Interviewer: The starting design is a 76-residue minibinder with this sequence: QFEIKVENYTFRAKSSDSSKINPTLKRSRIVIIIEFDDDDDDDDDTRKAKVYIFYKEDGKEKEIPFTATATLDKNQ

Its target is PyrI, the regulatory subunit of bacterial aspartate carbamoyltransferase: MINVSKLKKGIIIDHIEAGHGFEIYKELHLNDIDDVVVLLKNIPSKKMKQKDLIKIETDMQIDMTVLGLIDPNVTINFVKNGELCKKISLTLPTVVNGIMTCKNPRCITQYEDVKEIKFYLVNEEKKQYRCEYCDAYTTFIEET

Predicted starting complex, target first:
């Protein structure tokens, strides 16, 4: 028997848009951890009709900015000592620093050692950002 | 018999699959993917689900796919 209904410690990523749970799994590199990971796909949701959900029995840190860039509507529940200790609702970041890279081959950041590049949200629906150096547009998650 | 409890659901594998699943519990890395069936919710207490258990054996990733019956637990 495996019981993950009440984590002793870990993280619950809730309210994932149905069908996108694998994308979050991949982008957070959950295939690389040694602890139990559970992905529920296509479960009922009062807020969104259907959802995905991820439970992770780990004490690893999750990058909240990365997660917000992927799916800003998720809810993140932190569990410690068998009890919910923190609950976070995300929003799409309006300024992102140090996570994204500029894709413009003419940007000075391709030729200079710039450690942190600020990106400013310019289209919330498309999750489109503007590079602080060259003003080129990009997204964090590439679409095919 | 083999059971997985997640959220308010209990997933039960058929007895024929139970012997395949139990040895997997000795592994340190387990990923469980549970996919509910869209079209089968006339029954308010049970649903069918596809379950995939991924684990490592001798450095190689392996999987055990099976169908389970999901029962909604009344917790409160």
């Amino acid at each position: 028997m495996i019981n993950v209904s009440k984590l002793k410690k870990g993280i619950i990523i809730d309210h994932i848009e149905a069908g996108h749970g694998f994308e979050i799994y991949k982008e957070l590199h959950l295939n690389d951890i040694d602890d139990v990971v559970v992905l529920l796909k296509n479960i009922p949701s009062k807020k969104m009709k259907q959802k995905d959900l991820i439970k992770i029995e780990t004490d690893m840190q999750i990058d909240m900015t990365v997660l917000g860039l992927i799916d800003p509507n998720v809810t993140i529940n932190f569990v410690k000592n068998g009890e919910l200790c923190k609950k976070i609702s995300l929003t799409l970041p309006t300024v992102v620093n140090g996570i994204m890279t500029c894709k413009n081959p003419r940007c000075i950041t391709q030729y200079e050692d710039v450690k942190e590049i600020k990106f400013y949200l310019v289209n919330e629906e498309k999750k489109q950002y503007r590079c602080e150096y060259c003003d080129a547009y990009t997204t964090f998650i590439e679409e095919t | 018999q083999f059971e997985i409890k997640v959220e308010n659901y209990t997933f039960r594998a058929k007895s024929s699959d139970s012997s395949k699943i139990n040895p997997t519990l000795k592994r340190s890395r387990i990923v469980i993917i549970i996919e509910f069936d869209d079209d089968d919710d006339d029954d308010d207490d049970t649903r069918k689900a596809k379950v995939y258990i991924f684990y490592k054996e001798d450095g190689k990733e392996k999987e055990i796919p099976f169908t389970a019956t999901a029962t909604l637990d009344k917790n409160q």

How does the binder sit?

Designer: The structures and binding changes here all come from computation, not measurement. The binder's third strand pairs backbone to backbone with target Val37, Leu39 and Lys41. Its first strand runs along the target's N-terminal loop, from Ile2 to Ser5. Each new design is compared with the template, meaning the best design so far.

Interviewer: Binder Leu25, in the helix, touches target Ile2, while third-strand Ile34 and Glu35 meet target Leu40 and Lys41. Does L25F/I34R/E35N make a better or a worse binder?

Designer: A far worse one is predicted, with no reliable bound arrangement. Arginine may sit badly beside the target's nonpolar Leu40, but any of the edits could contribute.

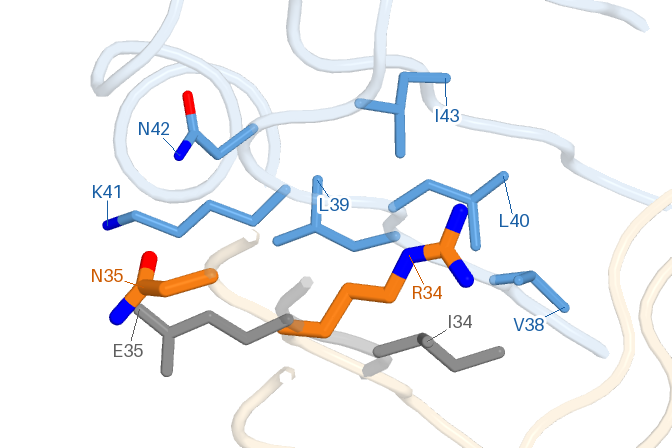
I34R/E35N near target Leu40 and Lys41, with old side chains gray, new ones orange and target residues blue. The close-ups each come from a single predicted structure, whose polar contacts are dashed; the text counts only contacts that most of the models share.

Interviewer: Binder Ile34 also makes backbone hydrogen bonds with target Leu39 and Lys41. Would I34A alone bind less well than the template?

Designer: No, it is predicted to bind better, and becomes the template. Alanine keeps those bonds, and binder Phe11 now touches target Leu40 instead. A smaller side chain may let the surfaces settle together.

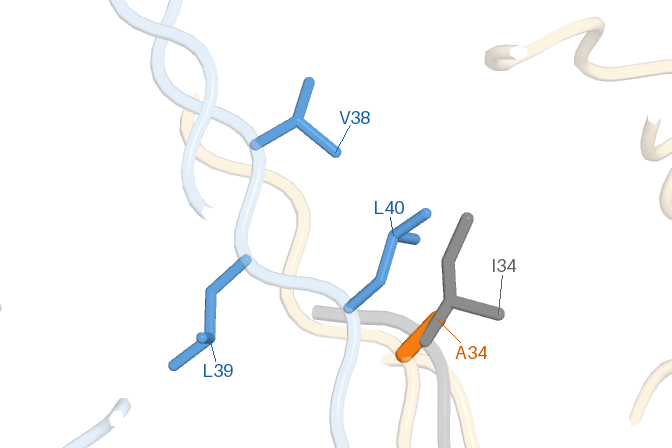
I34A beside target Val38, Leu39 and Leu40.

Interviewer: Binder Glu3 and Ile30 pair with the backbones of target Ile2 and Val37, and loop residue Arg29 contacts target Asn31, Ile33 and Asp34. Estimate whether E3K/R29K/I30F improves, impairs or maintains binding.

Designer: It likely improves binding, by prediction, and all three edits carry forward. Lys3 reaches target Met1, Lys29 lies against target Asp34 and Asp35, and Phe30 covers target Ile2, Val4 and Val36. Burying that hydrophobic patch plausibly helps, though the ring's share isn't isolated.

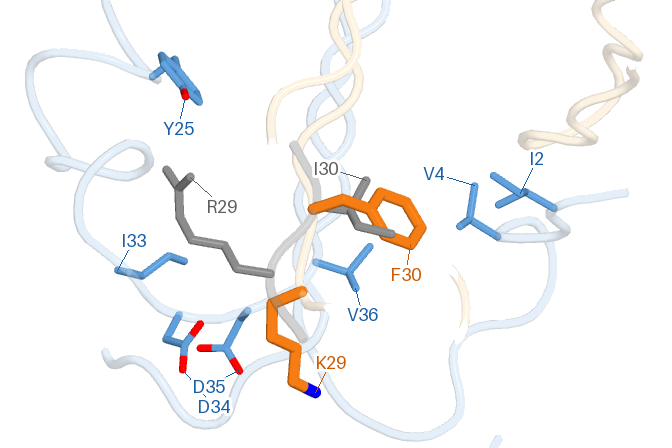
R29K/I30F near target Ile2, Val4, Asp34 and Val36.

Interviewer: Binder Val6, on the first strand, nestles among target Val4, Val38 and Leu40. Lys29 meets the target's aspartates, and Glu35 its Lys41. Assume V6A/K29R/E35R is introduced. Is binding predicted to drop?

Designer: Yes, predicted to drop sharply, without a dependable pose. Alanine may leave a hydrophobic gap, and Arg35 may repel target Lys41.

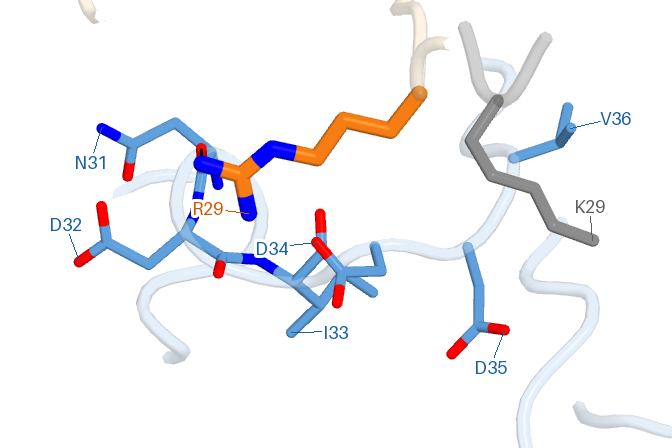
K29R beside target Asn31, Asp34 and Asp35.

Interviewer: V6D changes only that valine facing target Val4, Val38 and Leu40. A better binder or a worse one?

Designer: Much worse in the prediction, which cannot place it with confidence. Burying a carboxylate among nonpolar side chains probably strips away its water with nothing in return.

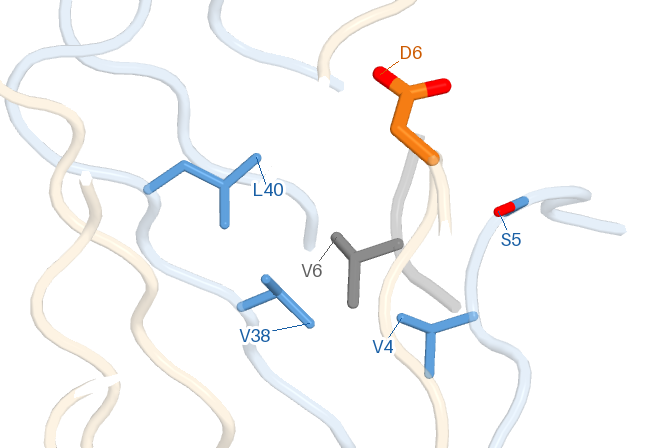
V6D laid onto the earlier design's pose, near target Val4, Val38 and Leu40.

Interviewer: Binder Lys3 touches target Met1, and Ala34 pairs with target Leu39 and Lys41. Would K3N/A34E bind less well?

Designer: Yes, it is expected to bind far less well, and no trustworthy pose emerges. I suspect the larger, charged glutamate near target Leu40, but Asn3 could matter too.

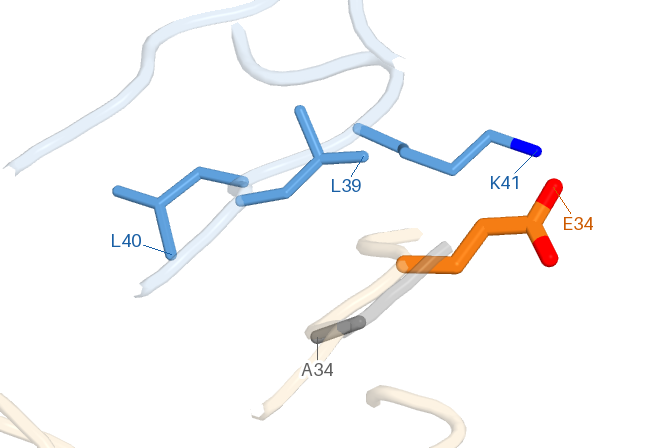
A34E beside target Leu39, Leu40 and Lys41.

Interviewer: Binder Phe30 covers the hydrophobic patch, Val31 touches target Tyr25 and Val37, and fourth-strand Arg47 meets target Asn42 and Pro44. What is your estimate for F30W/V31I/R47K?

Designer: Predicted binding is greatly impaired. Trp30 still covers the patch but loses its backbone bond to target Val37, and Lys47 lacks the bond to target Asn42. Ile31 adds contact with target Asn31. The bulkier ring may disturb strand pairing.

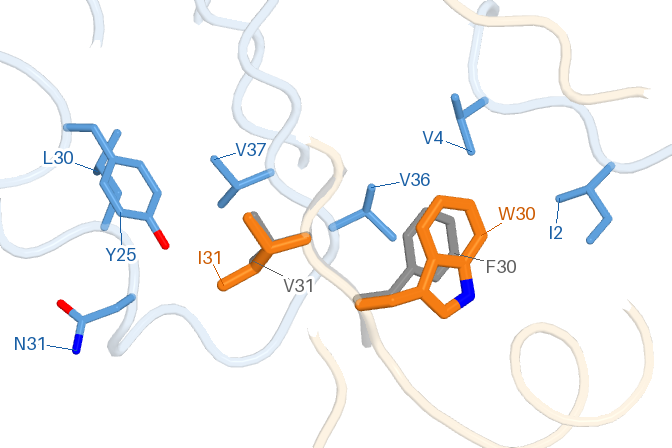
F30W/V31I near target Val4, Tyr25, Val36 and Val37.

Interviewer: Suppose K3M/A34M/E35A is introduced, where the binder meets target Met1, Ile2, Leu39 and Lys41. Is binding predicted to drop?

Designer: Yes, steeply. Met34 reaches target Ile2 and Leu40, and Ala35 still touches target Lys41, but the binder shifts. Met3 has no lasting contact, and binder Lys5 loses its backbone bond to target Ile2. Bulk at position 34 may push the first strand out of register.

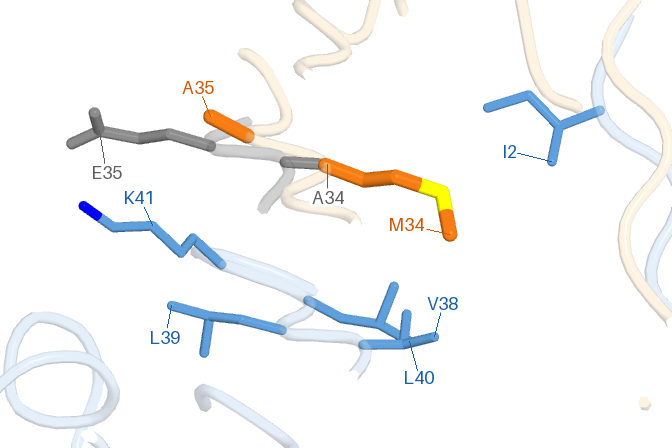
A34M/E35A near target Ile2, Leu40 and Lys41.

Interviewer: Binder Ile33 rests against target Phe22 and Leu39, and binder Arg47 against target Pro44. Is I33E/R47Y a better or a worse binder?

Designer: A far worse one, as modelled, with its placement uncertain. Glutamate probably suits that oily surface poorly, although the tyrosine's effect can't be separated.

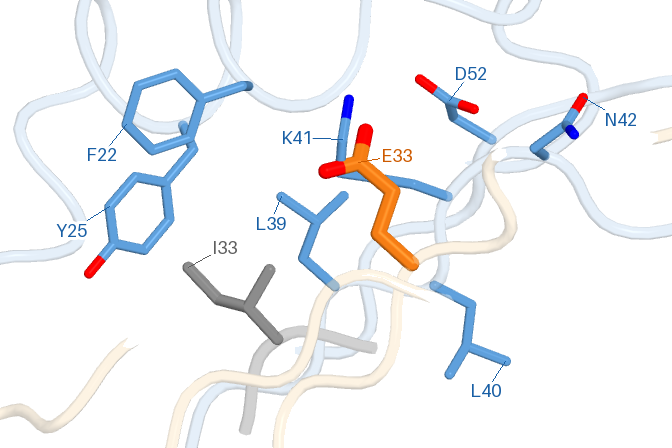
I33E laid onto the earlier design's pose, near target Phe22 and Leu39.

Interviewer: Binder Glu35 touches target Lys41. Binder Phe36 bonds through its backbone to target Lys41 and Asn42 and leans on the target's Ile43. Would E35W/F36Y bind less well?

Designer: Yes, far less well by prediction. Both new residues stay against the target, but binder Phe30 loses its bond to target Val37, and binder Arg47 leaves target Pro44. Perhaps bulk at one end of the strand unsettles the other.

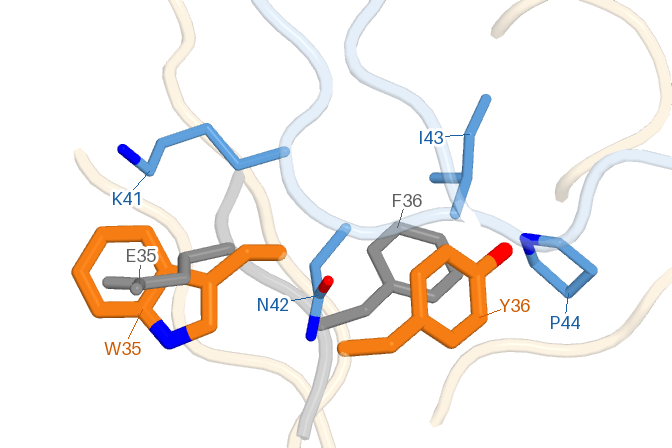
E35W/F36Y beside target Lys41, Asn42, Ile43 and Pro44.

Interviewer: Binder Ile4 touches target Ile2, while Lys26 in the binder's helix has no regular partner. Does I4Y/K26D improve, impair or maintain binding?

Designer: It is expected to impair it badly. Tyr4 still meets target Ile2, and Asp26 stays unengaged. Backbone bonds appear at target Asp35, while binder Glu7 loses target Ser5 and binder Phe30 loses target Val4. These exchanges don't clearly explain so large a loss.

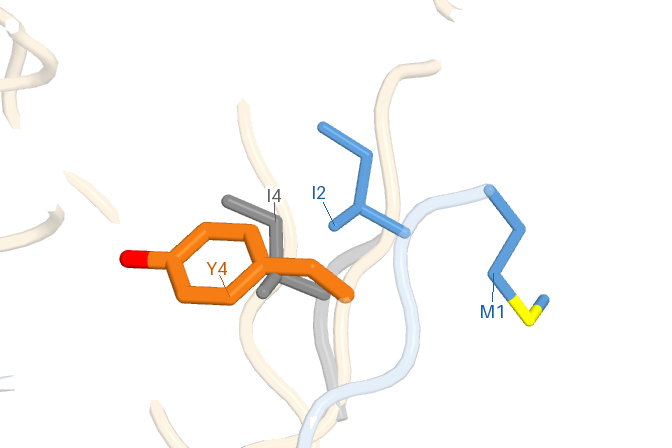
I4Y beside target Met1 and Ile2.

Interviewer: Binder Glu7, in a loop, contacts target Ser5 and Leu40 and forms a salt bridge with target Lys55. Binder Ile32 pairs with target Val37 and Leu39. With E7D/I32L, is binding predicted to drop?

Designer: No, it's predicted to rise, and this becomes the template. Asp7 keeps the bridge and also lies against target Lys55, Leu32 adds contact with target Val38, and binder Lys29 gains a salt bridge to target Asp34. Both edits keep their chemistry and may simply fit better, despite some contacts lost elsewhere.

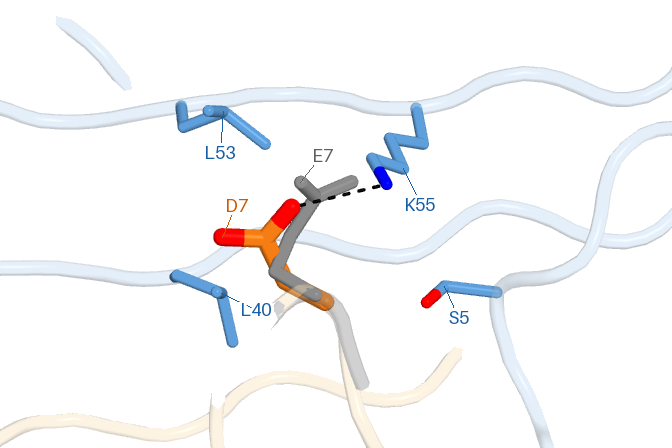
E7D near target Ser5, Leu40 and Lys55.

Interviewer: Binder Lys3 touches target Met1, and second-strand Phe11 just grazes target Leu40. Does K3Y/F11V give a better or a worse binder?

Designer: A much worse one is predicted. Tyr3 keeps target Met1, Val11 makes no stable contact, and the bridge to target Asp34 disappears. Phe11 might support the binder's own fold, but the contacts leave the cause open.

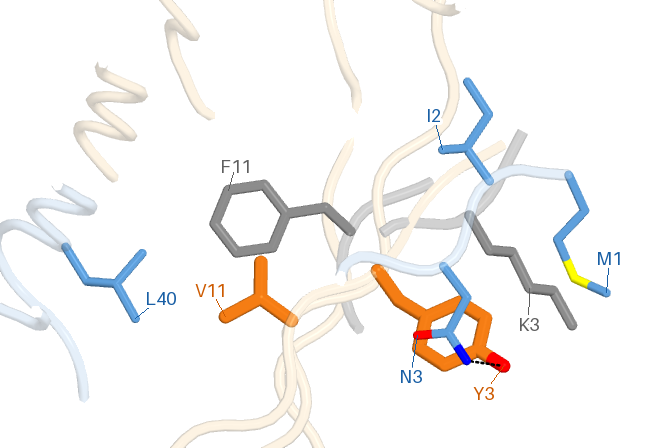
K3Y/F11V near target Met1 and Leu40, with the old binder laid onto the new pose.

Interviewer: Binder Lys29 bonds to the backbone of target Ile33 and bridges to target Asp34. Would K29T bind less well?

Designer: No, about as well in the prediction, so the template keeps lysine. Threonine bonds to the backbone of target Asp34 and still touches target Asp35. The salt bridge seems dispensable when another polar contact is available.

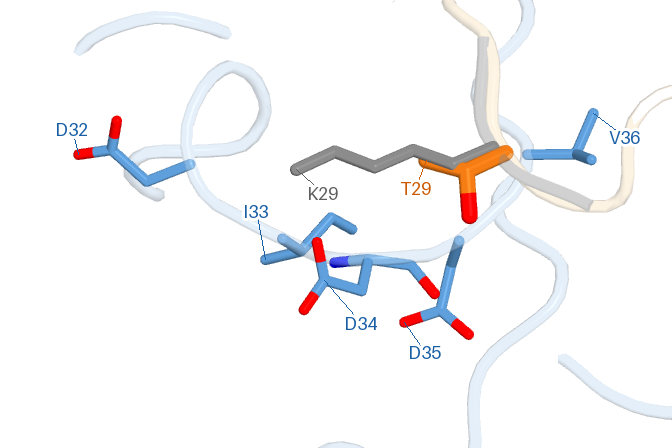
K29T beside target Ile33, Asp34 and Asp35.

Interviewer: Binder Lys5 pairs with target Ile2 and Val4 and touches target Met1 and Asn3. Arg27, in a binder loop, brushes target Val36. Estimate the effect of K5T/R27V.

Designer: Computed binding is strongly impaired. Thr5 keeps the pairing but loses target Met1, Val27 has no persistent partner, and binder Leu25 leaves target Val4. Short, branched side chains may lack the necessary reach.

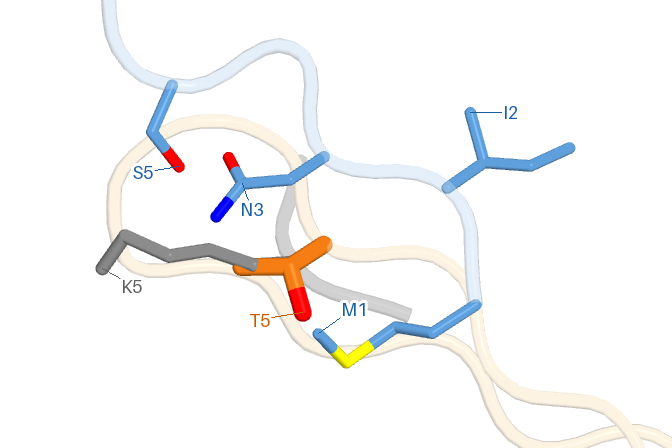
K5T near target Met1, Ile2 and Asn3.

Interviewer: Binder Leu32, Ile33 and Phe36 lie against target Val38, Leu39 and Ile43, respectively. Assume L32F/I33R/F36V is introduced. Is binding predicted to drop?

Designer: Yes, heavily, and no convincing complex emerges. Crowding at 32, charge at 33 and a missing ring at 36 could each disrupt the third strand's fit.

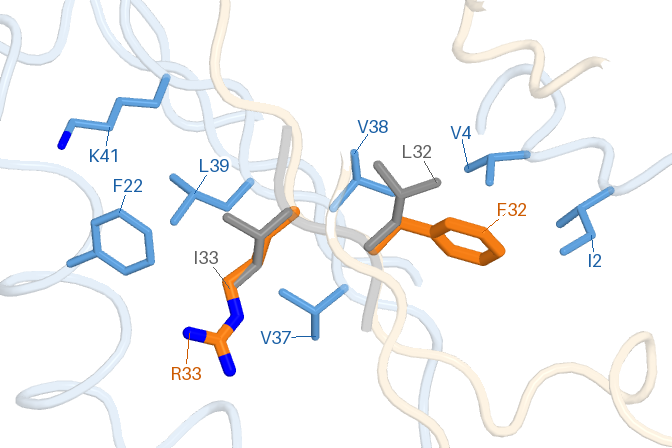
L32F/I33R near target Phe22, Val38 and Leu39.

Interviewer: Binder Ile4 now touches target Val4, helix residue Asn22 meets target Ile2, and Arg27 skims target Val36. Is I4Y/N22D/R27Y better or worse?

Designer: Far worse, as predicted. Tyr4 contacts target Ile2, neither Asp22 nor Tyr27 holds a contact, and binder Leu25 loses target Ile2 and Val4. Tyrosine at 4 may crowd the helix away, though it never appears as a lone edit.

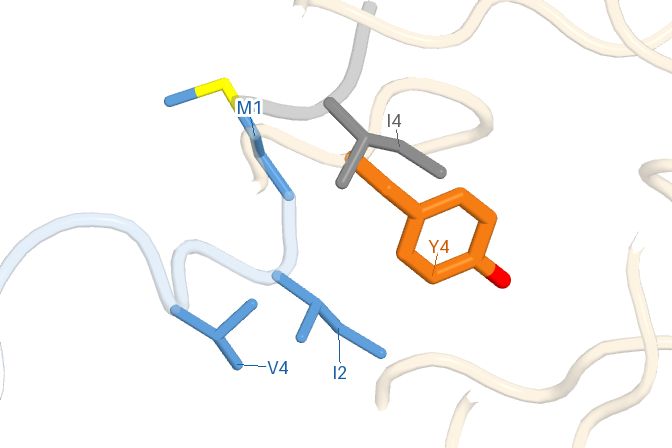
I4Y near target Met1, Ile2 and Val4.

Interviewer: Binder Val31 touches target Tyr25 and Val37, Ala34 pairs with the target strand, and fifth-strand Thr67 has no consistent contact. Would V31T/A34I/T67P bind less well?

Designer: Yes, it is predicted to bind far less well. Thr31 keeps its neighbours, Ile34 regains target Leu40, and Pro67 stays unengaged. Restoring isoleucine reverses an earlier predicted gain, and proline may also damage the binder's strand.

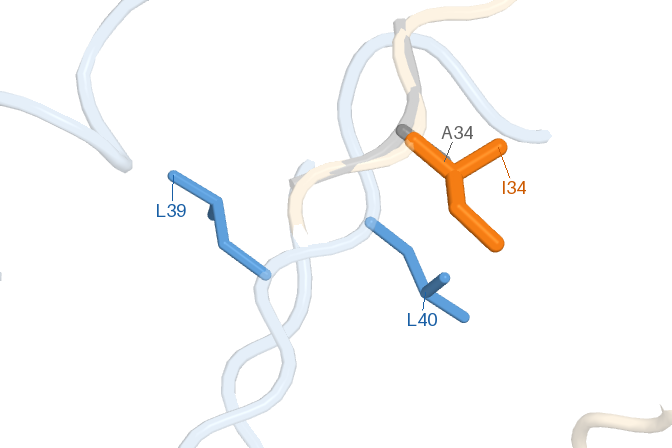
A34I beside target Leu39 and Leu40.

Interviewer: Which design comes out best overall?

Designer: The one carrying E3K/E7D/R29K/I30F/I32L/I34A. It is predicted to bind far better than the start, with a confidently modelled interface.

Its sequence is: QFKIKVDNYTFRAKSSDSSKINPTLKRSKFVLIAEFDDDDDDDDDTRKAKVYIFYKEDGKEKEIPFTATATLDKNQ

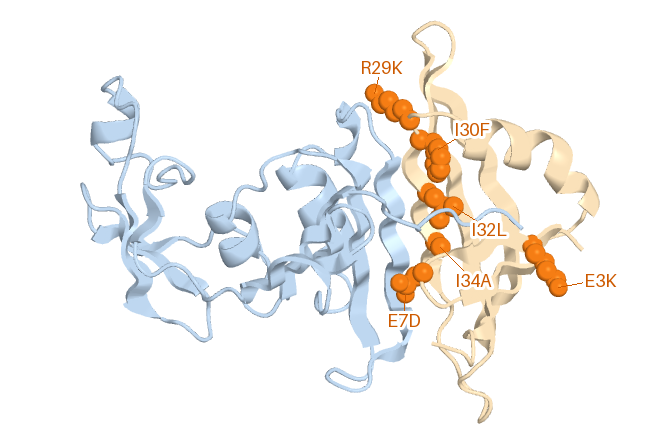
The final complex, with the target pale blue, the binder pale orange and side chains that differ from the start as orange spheres.

Interviewer: What does this target want from a binder?

Designer: The predictions favor backbone pairing from binder positions 30, 32, 34 and 36 to target Val37, Leu39 and Lys41, with the first strand holding the target's N-terminal loop. Around that, they favor well-sized hydrophobic side chains: Val6 against target Val4 and Leu40, Phe30 over target Val4 and Val36, Leu32 on target Val38, Ile33 on target Leu39, and Phe36 on target Ile43. Binder position 34 does best small, as alanine. At the edges, the best design has an acid at 7 facing target Lys55 and arginine at 47 by target Asn42, while 29 accepts lysine or threonine.

The clearest thing to avoid is an acid at binder position 6. The predictions also disfavor charge at 33 or 34, tyrosine at 4, and larger rings at 30, 35 or 36, though those warnings rest on combined edits and are less certain.